# Residue swaps in a two-helix minibinder against the bacterial protein Fic

The target was the cell filamentation protein Fic, from bacteria, with the sequence: MLWALNHVAVANISAFGGRFRQEPIYVGDHKPPHFREVADWMDRFISTVQENWYIWTPTELAAYGLWRLNWIHPFVEGNGRTARATCYYLLCVRSGALLPGRKILPERIREDRMGYEHSLRAADEAWENGHLDFTEMEDYLAALVQAQLDDDGLPFLGADSSYPIE

The first template was a 74-residue minibinder with the sequence: QDDWEDLEEQFRFMREIKDVVLPLFLADDDDDDDDDDDDDDDDDDDDDDEFADGASFLTFLYLGLVEIIIVPFQ

Modelled complex:
């Protein structure tokens, strides 16, 4: 009990020790929230992930994290890297394992930027129309996760290349 | 047999994932911030600090997830 309480902090954006951007910005055609709204949006991000943790699938949580953090664009720099790191972190934690594979999801996103950017745009457009809909990002990530698992799932060390070792 | 042993294992797992993920993204130099023509995030002179806000946020996210996974046993 006591050690659990010592490790627990109520997630509150005011306890975040980093810095948010203090200037307006464009990301391609996207206009992120005004910098004065960023802290509120980041608090809403945490709450949304918490509220949906047991409702959304691992891929849905990962897709939301990837899209919403890019949409908010909260930092001066490193937003894309942060969003991809958050995506993979949510995916692994909600899946219950560090997913196997040597070429992992963030690398696969980097190699398919057109699909990535299309999926971001689709979710942005849905949001502009009043809908939370990141289905294209979910489908995009699901395909790449499957590719990651397929590459690592069939080792060729035995006498039969179709026979898994272990 | 004890739920607290399971909770401690979840703590270690969540921390281990965070500690594996963060270094992978320190080497990620292809960032969609490249779409912000003049906001290049190439901060080679502050290697670890160029991801410092992201690393701080991931730590903060970890704490928020601990709240929903671990704290409900309060």
């Amino acid at each position: 009990m006591l050690w659990a309480l010592n490790h627990v902090a109520v997630a509150n954006i005011s306890a975040f020790g980093g810095r948010f951007r203090q200037e307006p910005i464009y990301v391609g055609d996207h206009k992120p929230p005004h910098f004065r709204e960023v802290a509120d949006w980041m608090d809403r991000f945490i709450s949304t992930v918490q509220e949906n943790w047991y409702i959304w699938t691992p891929t849905e949580l990962a897709a939301y994290g990837l899209w919403r953090l890019n949409w908010i664009h909260p930092f001066v720099e490193g937003n894309g890297r942060t969003a991809r790191a958050t995506c993979y972190y949510l995916l692994c934690v909600r899946s219950g394992a560090l997913l196997p594979g040597r070429k992992i999801l963030p690398e696969r996103i980097r190699e398919d930027r057109m699909g990535y950017e299309h999926s971001l745009r689709a979710a942005d457009e849905a949001w502009e129309n009043g809908h939370l809909d990141f289905t294209e990002m979910e489908d995009y990530l699901a395909a790449l996760v499957q590719a990651q698992l397929d590459d690592d799932g069939l080792p060729f060390l035995g006498a039969d290349s179709s026979y898994p070792i272990e | 047999q004890d739920d607290w042993e399971d909770l401690e294992e979840q703590f270690r797992f969540m921390r281990e994932i965070k500690d594996v993920v963060l270094p992978l993204f320190l080497a990620d130099d292809d960032d969609d911030d490249d779409d912000d023509d003049d906001d290049d995030d190439d901060d080679d002179d502050d290697d670890d600090d160029e991801f410092a806000d992201g690393a701080s946020f991931l730590t903060f996210l970890y704490l928020g997830l601990v709240e929903i996974i671990i704290v409900p046993f309060q």

All structures, contacts and changes in binding described here were computed, and none was measured.

## G64L

The first variant replaced G64, in the binder's second helix, with leucine. The swap put a sizeable greasy side chain where there had been none. What G64 touched on the target could not be said, because the model did not settle on a trustworthy placement for the template.

The swap was predicted to leave the stability of the complex about where it was, so the template was kept. The placement of L64 was no more certain, and no contact explains the result.

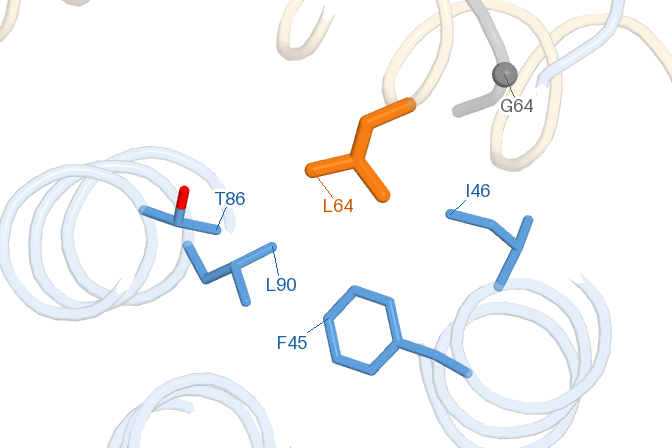
Close-up of G64L, with the old binder laid onto the new pose, the old side chain in gray, the new one in orange and the target's F45, I46, T86 and L90 in blue. Here and below, any dashes link polar atoms that lie close in one sampled model; the text follows the consensus of the predictions, so the two can differ.

## F11H and F51L

Two phenylalanines were changed together: F11 in the first helix became histidine, and F51 near the start of the second became leucine. The first swap traded a greasy ring for a more polar one; the second kept the greasy character but gave up the ring. Neither phenylalanine had a contact that could be relied on.

The pair was predicted to neither stabilize nor destabilize the complex appreciably, and the template stayed as it was. The binder's position was still unsettled, so the result does not show whether either ring mattered, or whether two small effects cancelled.

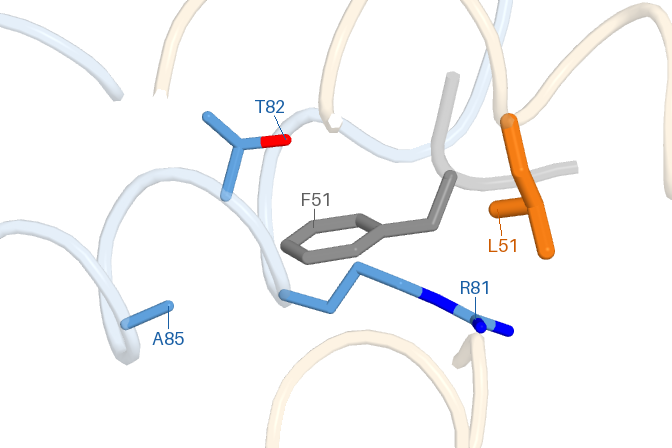
Close-up of F51L, with the target's R81, T82 and A85 drawn.

## L63Y

L63, in the second helix, was swapped for tyrosine, which is larger and aromatic and carries a polar hydroxyl group. The template again offered no dependable contact for the old leucine.

This variant, too, was predicted to be about as stable in complex as the template, which was retained. Y63 could not be placed with any certainty, and the modelled contacts give no reason for the outcome.

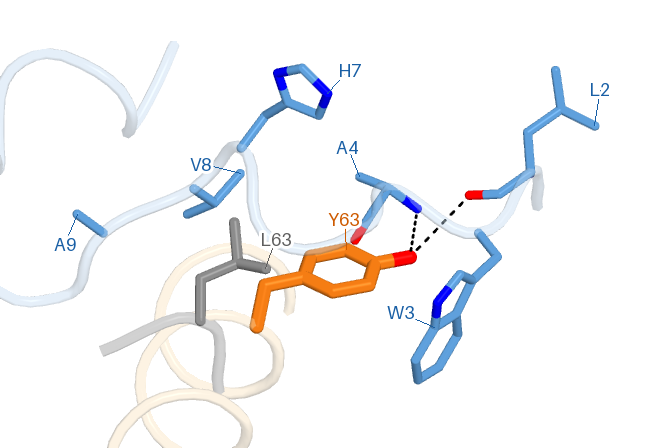
Close-up of L63Y, with the target's L2, W3, A4, H7, V8 and A9 drawn.

## V21T

V21 sits in the first helix. Threonine has nearly the same size and shape as valine but puts a hydroxyl group where valine has only hydrocarbon, so the swap was mainly a test of polarity. No contact of V21 could be trusted in the template.

The variant was predicted to destabilize the complex, and the swap was dropped. One possible reason is that this position preferred a fully greasy side chain, though the uncertain placement of T21 leaves that unproven.

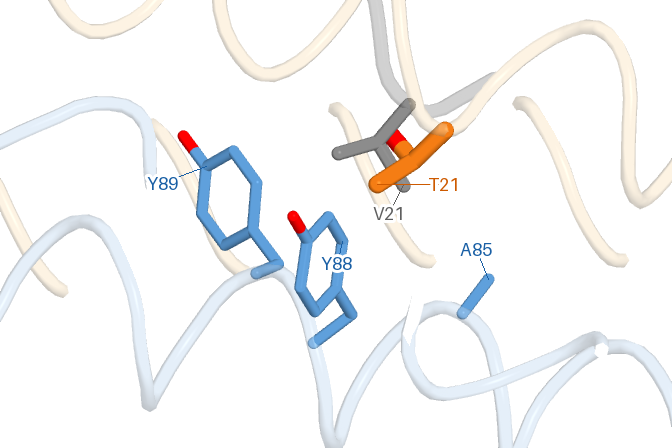
Close-up of V21T, with the target's A85, Y88 and Y89 drawn.

## L65R

In the second helix, L65 was replaced by arginine, exchanging a compact greasy side chain for a long, positively charged one. As before, the old residue's surroundings on the target were unclear.

The swap was predicted to destabilize the complex, and the template was kept. Placing a charge where a greasy side chain had been may have carried a cost, but R65 had no reliable contact to confirm it.

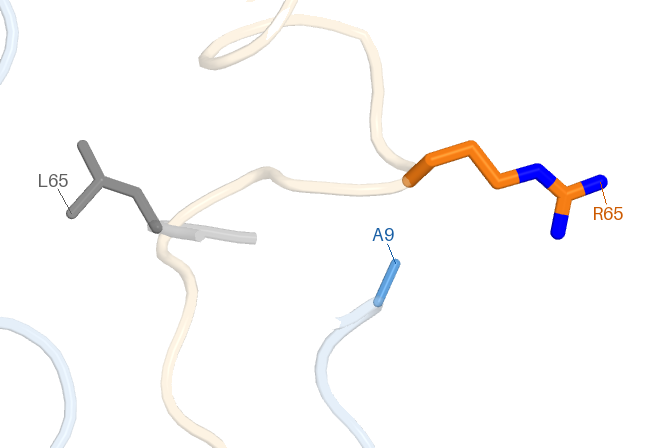
Close-up of L65R, with the old binder laid onto the new pose and the target's A9 drawn.

## D31E with D35H

The loop joining the binder's helices is a long run of aspartates. Here D31 became glutamate, which keeps the negative charge on a longer side chain, and D35 became histidine, which removes a negative charge. Neither aspartate had a contact that could be assigned with confidence.

Together the swaps were predicted to make little difference to the complex, and the template stood. Neither new residue was reliably placed, and the loop still held many other acids, so the result says little about either position.

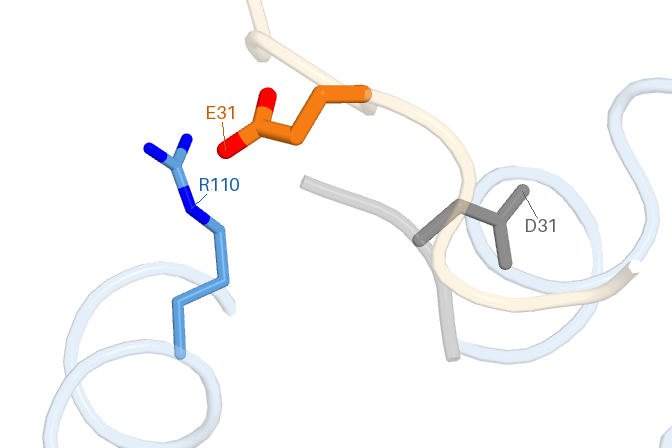
Close-up of D31E, with the old binder laid onto the new pose and the target's R110 drawn.

## D41S and D43P

Further along the same loop, D41 was changed to serine and D43 to proline. Both swaps removed a negative charge, and proline also restricts how the chain can bend. The template gave no clear view of what either aspartate faced.

The predicted stability of the complex was essentially unchanged, and neither swap was carried forward. No contact accounts for this.

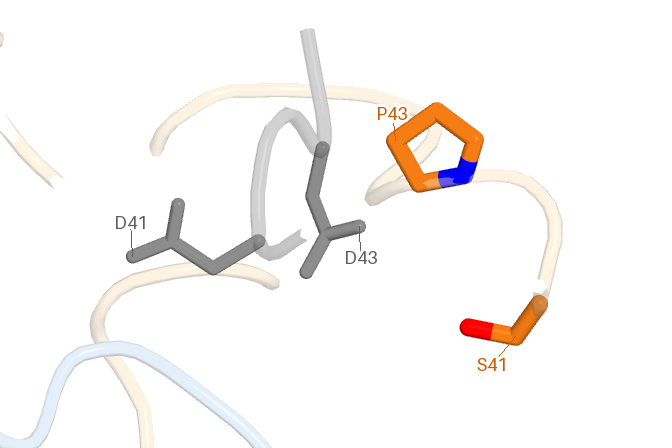
Close-up of D41S and D43P, with the old binder laid onto the new pose and no target residue close enough to be drawn.

## E50I and P72K

The next two swaps fell at opposite ends of the second helix. E50, near its start, became isoleucine, so an acid gave way to a greasy side chain. P72, near its end, became lysine, which is long, flexible and positively charged. Neither old residue had a dependable contact in the template.

This variant was predicted to stabilize the complex strongly, and it became the new template. The binder now had a confident modelled placement on the target. I50 packed against the target's E77, G78 and R81, and K72 lay against the target's Y54. Removing an acid from the neighbourhood of the target's E77 probably helped, but the swaps were made together, so the gain cannot be divided between them.

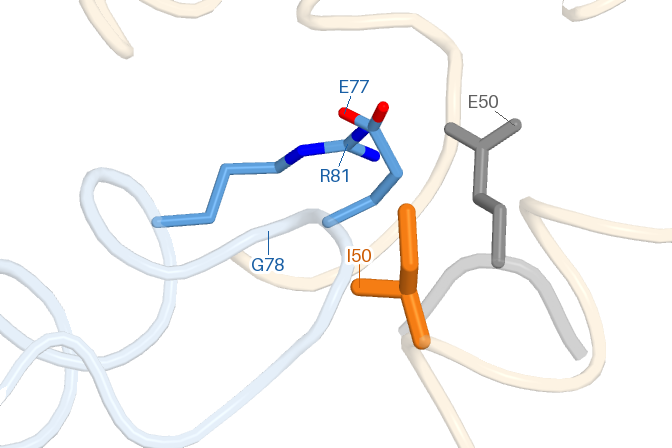
Close-up of E50I, with the target's E77, G78 and R81 drawn.

## D31E alone

D31E was now tried by itself on the new template. The binder's D31, in the loop, came only marginally within reach of the target's R110. The swap kept the charge and lengthened the side chain.

It was predicted to destabilize the complex strongly, and D31 was kept. E31 had no steady contact with the target, and the whole binder moved. The binder's D28 now formed a salt bridge with R110, and L58 reached the target's T86, but V21 lost the target's Y88, L24 lost P106 and F57 lost T86. The extra length may have been hard to accommodate in this placement. The earlier pairing with D35H had shown no such penalty, but there the model had no settled placement to disturb.

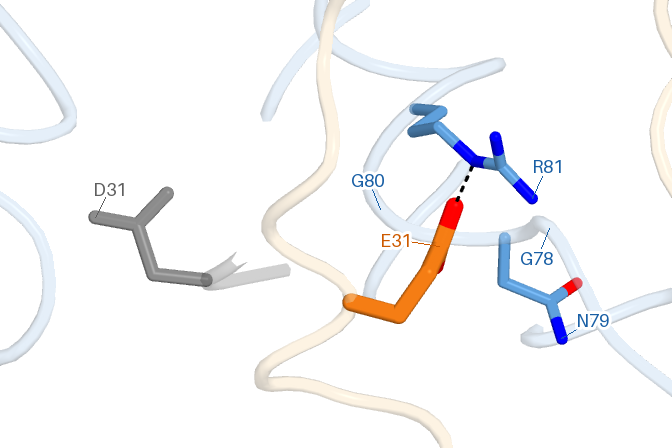
Close-up of D31E, with the old binder laid onto the new pose and the target's G78, N79, G80 and R81 drawn.

## D29I

D29, also in the loop, sat among the target's arginines. It packed against R81 and R110 and formed salt bridges with R84 and R110. Isoleucine is greasy and uncharged, and so cannot form a salt bridge.

The variant was predicted to destabilize the complex strongly, and the template was kept. I29 retained only a slight contact with the target's R110, the binder shifted, and V21 and L24 lost their packing on the target's Y88 and P106. The likeliest reason is the loss of a negative charge beside several positive ones.

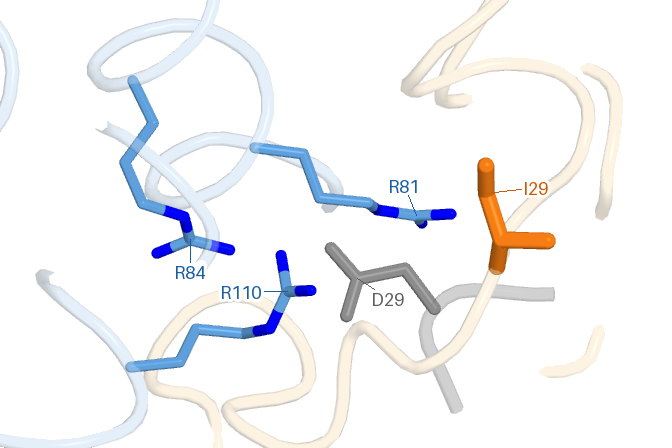
Close-up of D29I, with the target's R81, R84 and R110 drawn.

## D53N

D53 lies in the first turns of the second helix. It packed against the target's R19 and F75 and formed a salt bridge with R19. Asparagine is almost the same size but has no charge, so the swap gave up that salt bridge.

Even so, the variant was predicted to stabilize the complex, and D53N was carried forward with I50 and K72. N53 kept its packing on the target's F75. Elsewhere, the binder's F25 gained packing on the target's R81, while D29 lost its packing there and F60 lost the target's A11. These mixed changes do not clearly explain the gain, although they suggest that the salt bridge with R19 was not essential.

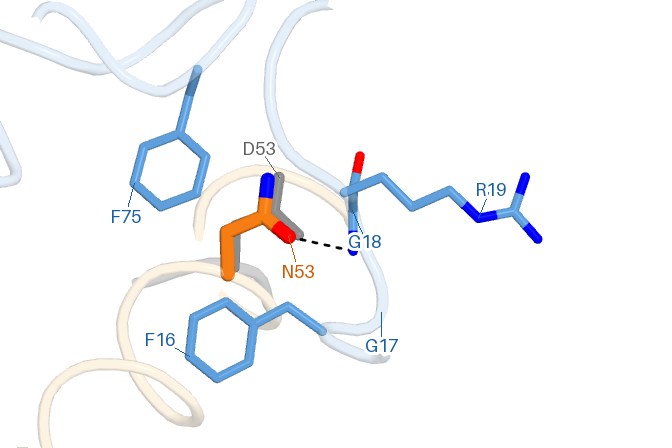
Close-up of D53N, with the target's F16, G17, G18, R19 and F75 drawn.

## I50F and Y62F

Two residues of the second helix were changed to phenylalanine. I50 packed against the target's E77, G78 and R81. Y62 made only a glancing contact with the target's Y89, and its swap removed just a hydroxyl group.

The pair was predicted to destabilize the complex strongly, and both swaps were discarded. F50 kept G78 and R81 and gained the target's T82, but lost E77; F62 touched Y89 as lightly as before. The binder shifted, and F13, V21 and L24 lost packing on the target's C92, Y88 and A85 respectively. Phenylalanine's greater bulk at position 50 may have forced the shift, but with two swaps made at once that remains a guess.

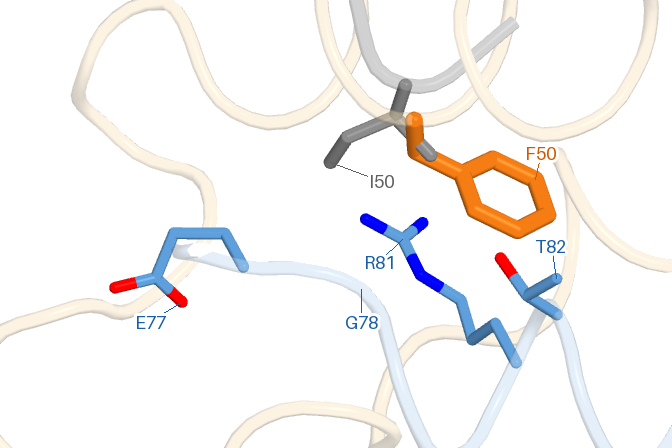
Close-up of I50F, with the target's E77, G78, R81 and T82 drawn.

## I69V and K72V

Near the end of the second helix, I69 and K72 were both changed to valine. I69 brushed the target's Y54, while K72 packed against it. The first swap trimmed a greasy side chain slightly; the second replaced a long, charged one with a short, greasy one.

The variant was predicted to destabilize the complex, so I69 and K72 were kept. Both valines still met Y54 much as the old residues had. The visible losses lay further away, where F13 no longer packed on the target's C92, nor V21 on Y88. The loss of lysine's length and charge may have contributed, but the contacts at Y54 do not show it, and the two swaps cannot be separated.

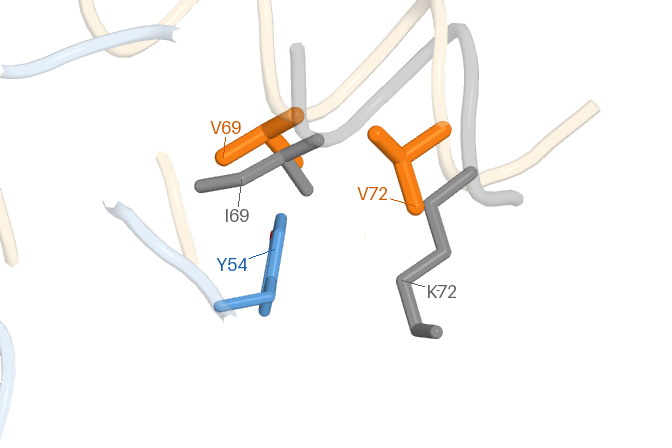
Close-up of K72V and I69V, with the target's Y54 drawn.

## A52Q and F60R

A52 had no steady contact with the target, whereas F60, further along the same helix, packed against the target's A9, I13 and F16. Glutamine gave position 52 a longer polar side chain, and arginine replaced the ring at position 60 with a positive charge.

The pair was predicted to leave the stability of the complex about the same, and the template was kept. Q52's side chain hydrogen-bonded to the backbone of the target's G17. R60 gave up the old greasy contacts but formed a salt bridge with the target's D43 and packed on I46. The binder's D29 lost its salt bridge with the target's R110. New polar contacts may have offset what was lost, which would explain the absence of a net gain.

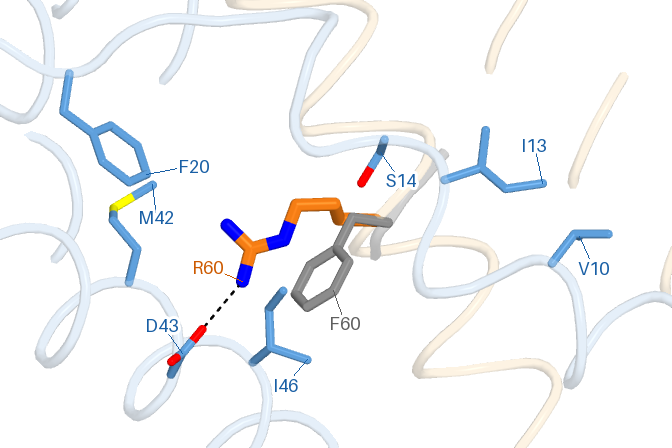
Close-up of F60R, with the target's V10, I13, S14, F20, M42, D43 and I46 drawn.

## L58M

L58, in the second helix, made light contact with the target's T86 and Y89. Methionine is also greasy, but longer and more flexible.

The swap was predicted to have next to no effect on the complex, and L58 stayed. M58 packed more firmly on T86 and Y89, while at the target's F16 the binder's F57 gained packing and F60 lost it. The similar greasy character of the two side chains probably accounts for the small effect.

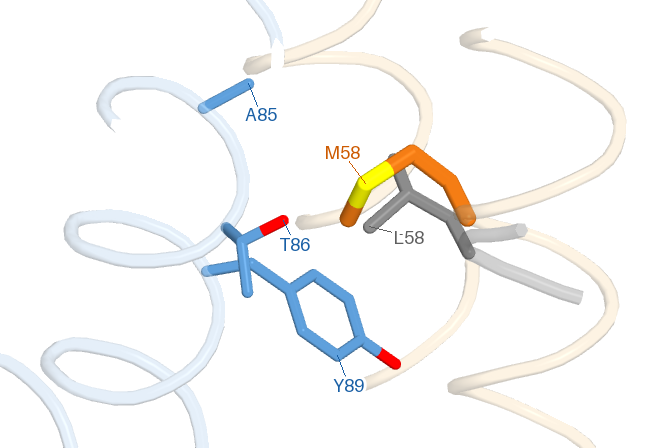
Close-up of L58M, with the target's A85, T86 and Y89 drawn.

## T59N and I68V

T59 had no steady contact with the target, while I68, later in the second helix, packed on the target's Q50 and W53. Asparagine kept position 59 polar, and valine made position 68 one carbon smaller.

The predicted stability of the complex barely moved, and neither swap was adopted. N59 still had no steady contact, and V68 held both Q50 and W53. F13 lost its packing on the target's C92, as it had in the I69V and K72V variant, but here without a predicted penalty, so that loss alone seems a poor explanation for the earlier result.

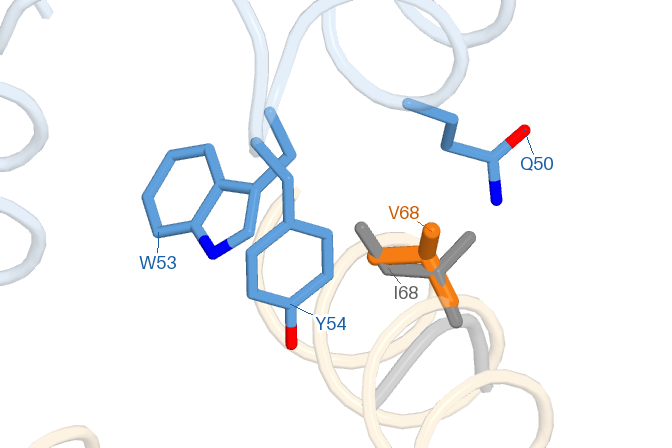
Close-up of I68V, with the target's Q50, W53 and Y54 drawn.

## D49E

D49, at the start of the second helix, had no steady contact with the target. Glutamate preserved its charge and added a little length.

The variant was predicted to match the template in stability, and D49 was retained. E49 made no steady contact either, which fits a conservative change at a position away from the interface.

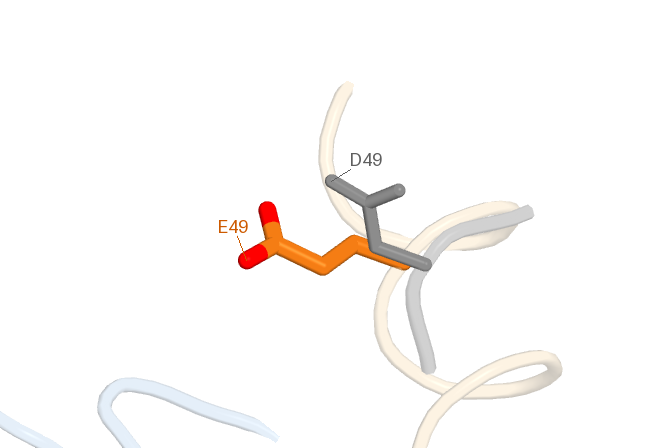
Close-up of D49E, with no target residue close enough to be drawn.

## P23S

P23 lies in the first helix, between residues that faced the target, but made no steady contact itself. Serine is small and polar and lacks proline's constraint on the backbone.

The swap was predicted neither to stabilize nor to destabilize the complex to any real extent, and P23 remained. S23 did not touch the target, but its neighbours changed: L24 lost packing on the target's A85 and P106, and F25 lost a hydrogen bond from its backbone to R81. N53 gained packing on R19. Why these losses carried no predicted cost is not clear from the contacts.

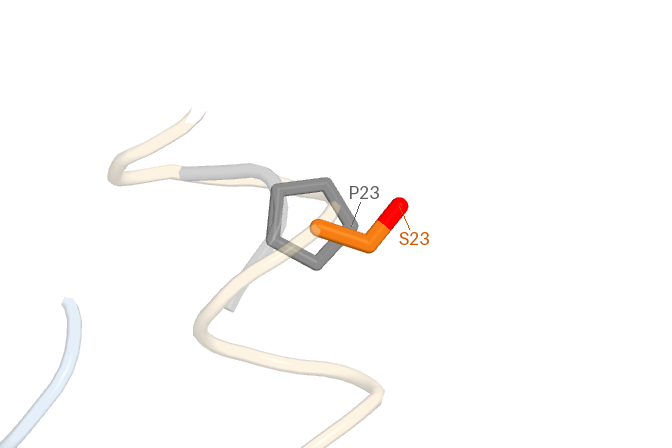
Close-up of P23S, with no target residue close enough to be drawn.

## The best design

The best design was the D53N variant, which differs from the starting sequence by E50I, P72K and D53N. It was predicted to form a far more stable complex than the starting design, with a confidently modelled interface. Its sequence is: QDDWEDLEEQFRFMREIKDVVLPLFLADDDDDDDDDDDDDDDDDDDDDDIFANGASFLTFLYLGLVEIIIVKFQ

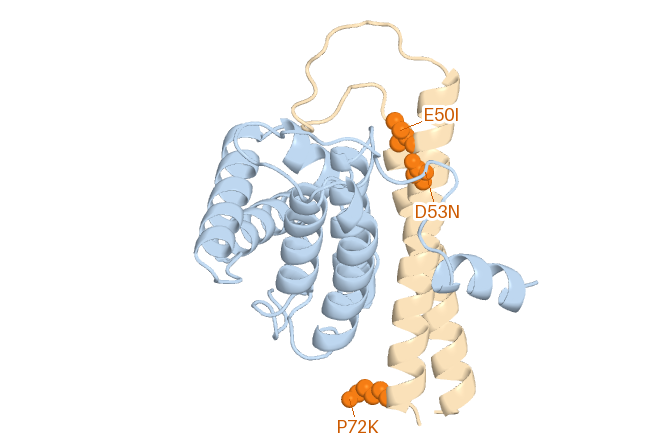
The whole final complex, with the target in pale blue, the binder in pale orange and the side chains that differ from the start shown as orange spheres.

## What this target wants from a binder

The predictions favor a greasy face on the binder's first helix. In the final model, F13, M14, I17, V20, V21 and L24 cover a patch of the target that includes A85, Y88, Y89, C92, V93 and L98. V21 deserves the most care. Threonine there was predicted to be destabilizing, and once the binder had a confident placement, every variant predicted to be destabilizing also lost V21's packing on Y88. That is an association, not proof of cause.

The second helix also favors greasy side chains where it meets the target. F57 and L61 fill the surface around the target's I46, and I68 rests on Q50 and W53, where valine was predicted to serve about as well. L65 packs on W53, and its replacement by arginine was predicted to be harmful, although that test came before the placement was settled. F60 is less strict: arginine was tolerated there alongside A52Q, perhaps by pairing with the target's D43.

Position 50 is best kept uncharged and compact. Isoleucine suits the surface formed by the target's E77, G78 and R81, whereas phenylalanine, tested together with Y62F, was predicted to be much worse. At position 72 lysine is the favored choice beside Y54, with the caution that it was only ever changed alongside another residue. At position 53, neutral asparagine was favored over aspartate, even at the cost of a salt bridge with R19.

The loop needs its acids in particular places. D29 faces R110 and D32 pairs with R84, while D31's side chain hydrogen-bonds to the backbone of G80. Replacing D29 with a greasy residue, or lengthening D31 on the settled template, was predicted to be strongly destabilizing. More negative charge is not better everywhere, however: the binder's D42 and D46 lie near the target's E77, where like charges should repel. Neither was changed in these variants, so replacing them is an untested idea.

Overall, the predictions favor greasy packing along both helices and well-placed acids near the target's arginines. They advise against polar or charged side chains in the greasy contacts unless a partner is at hand, against acids beside E77, and against added bulk where the fit is already close.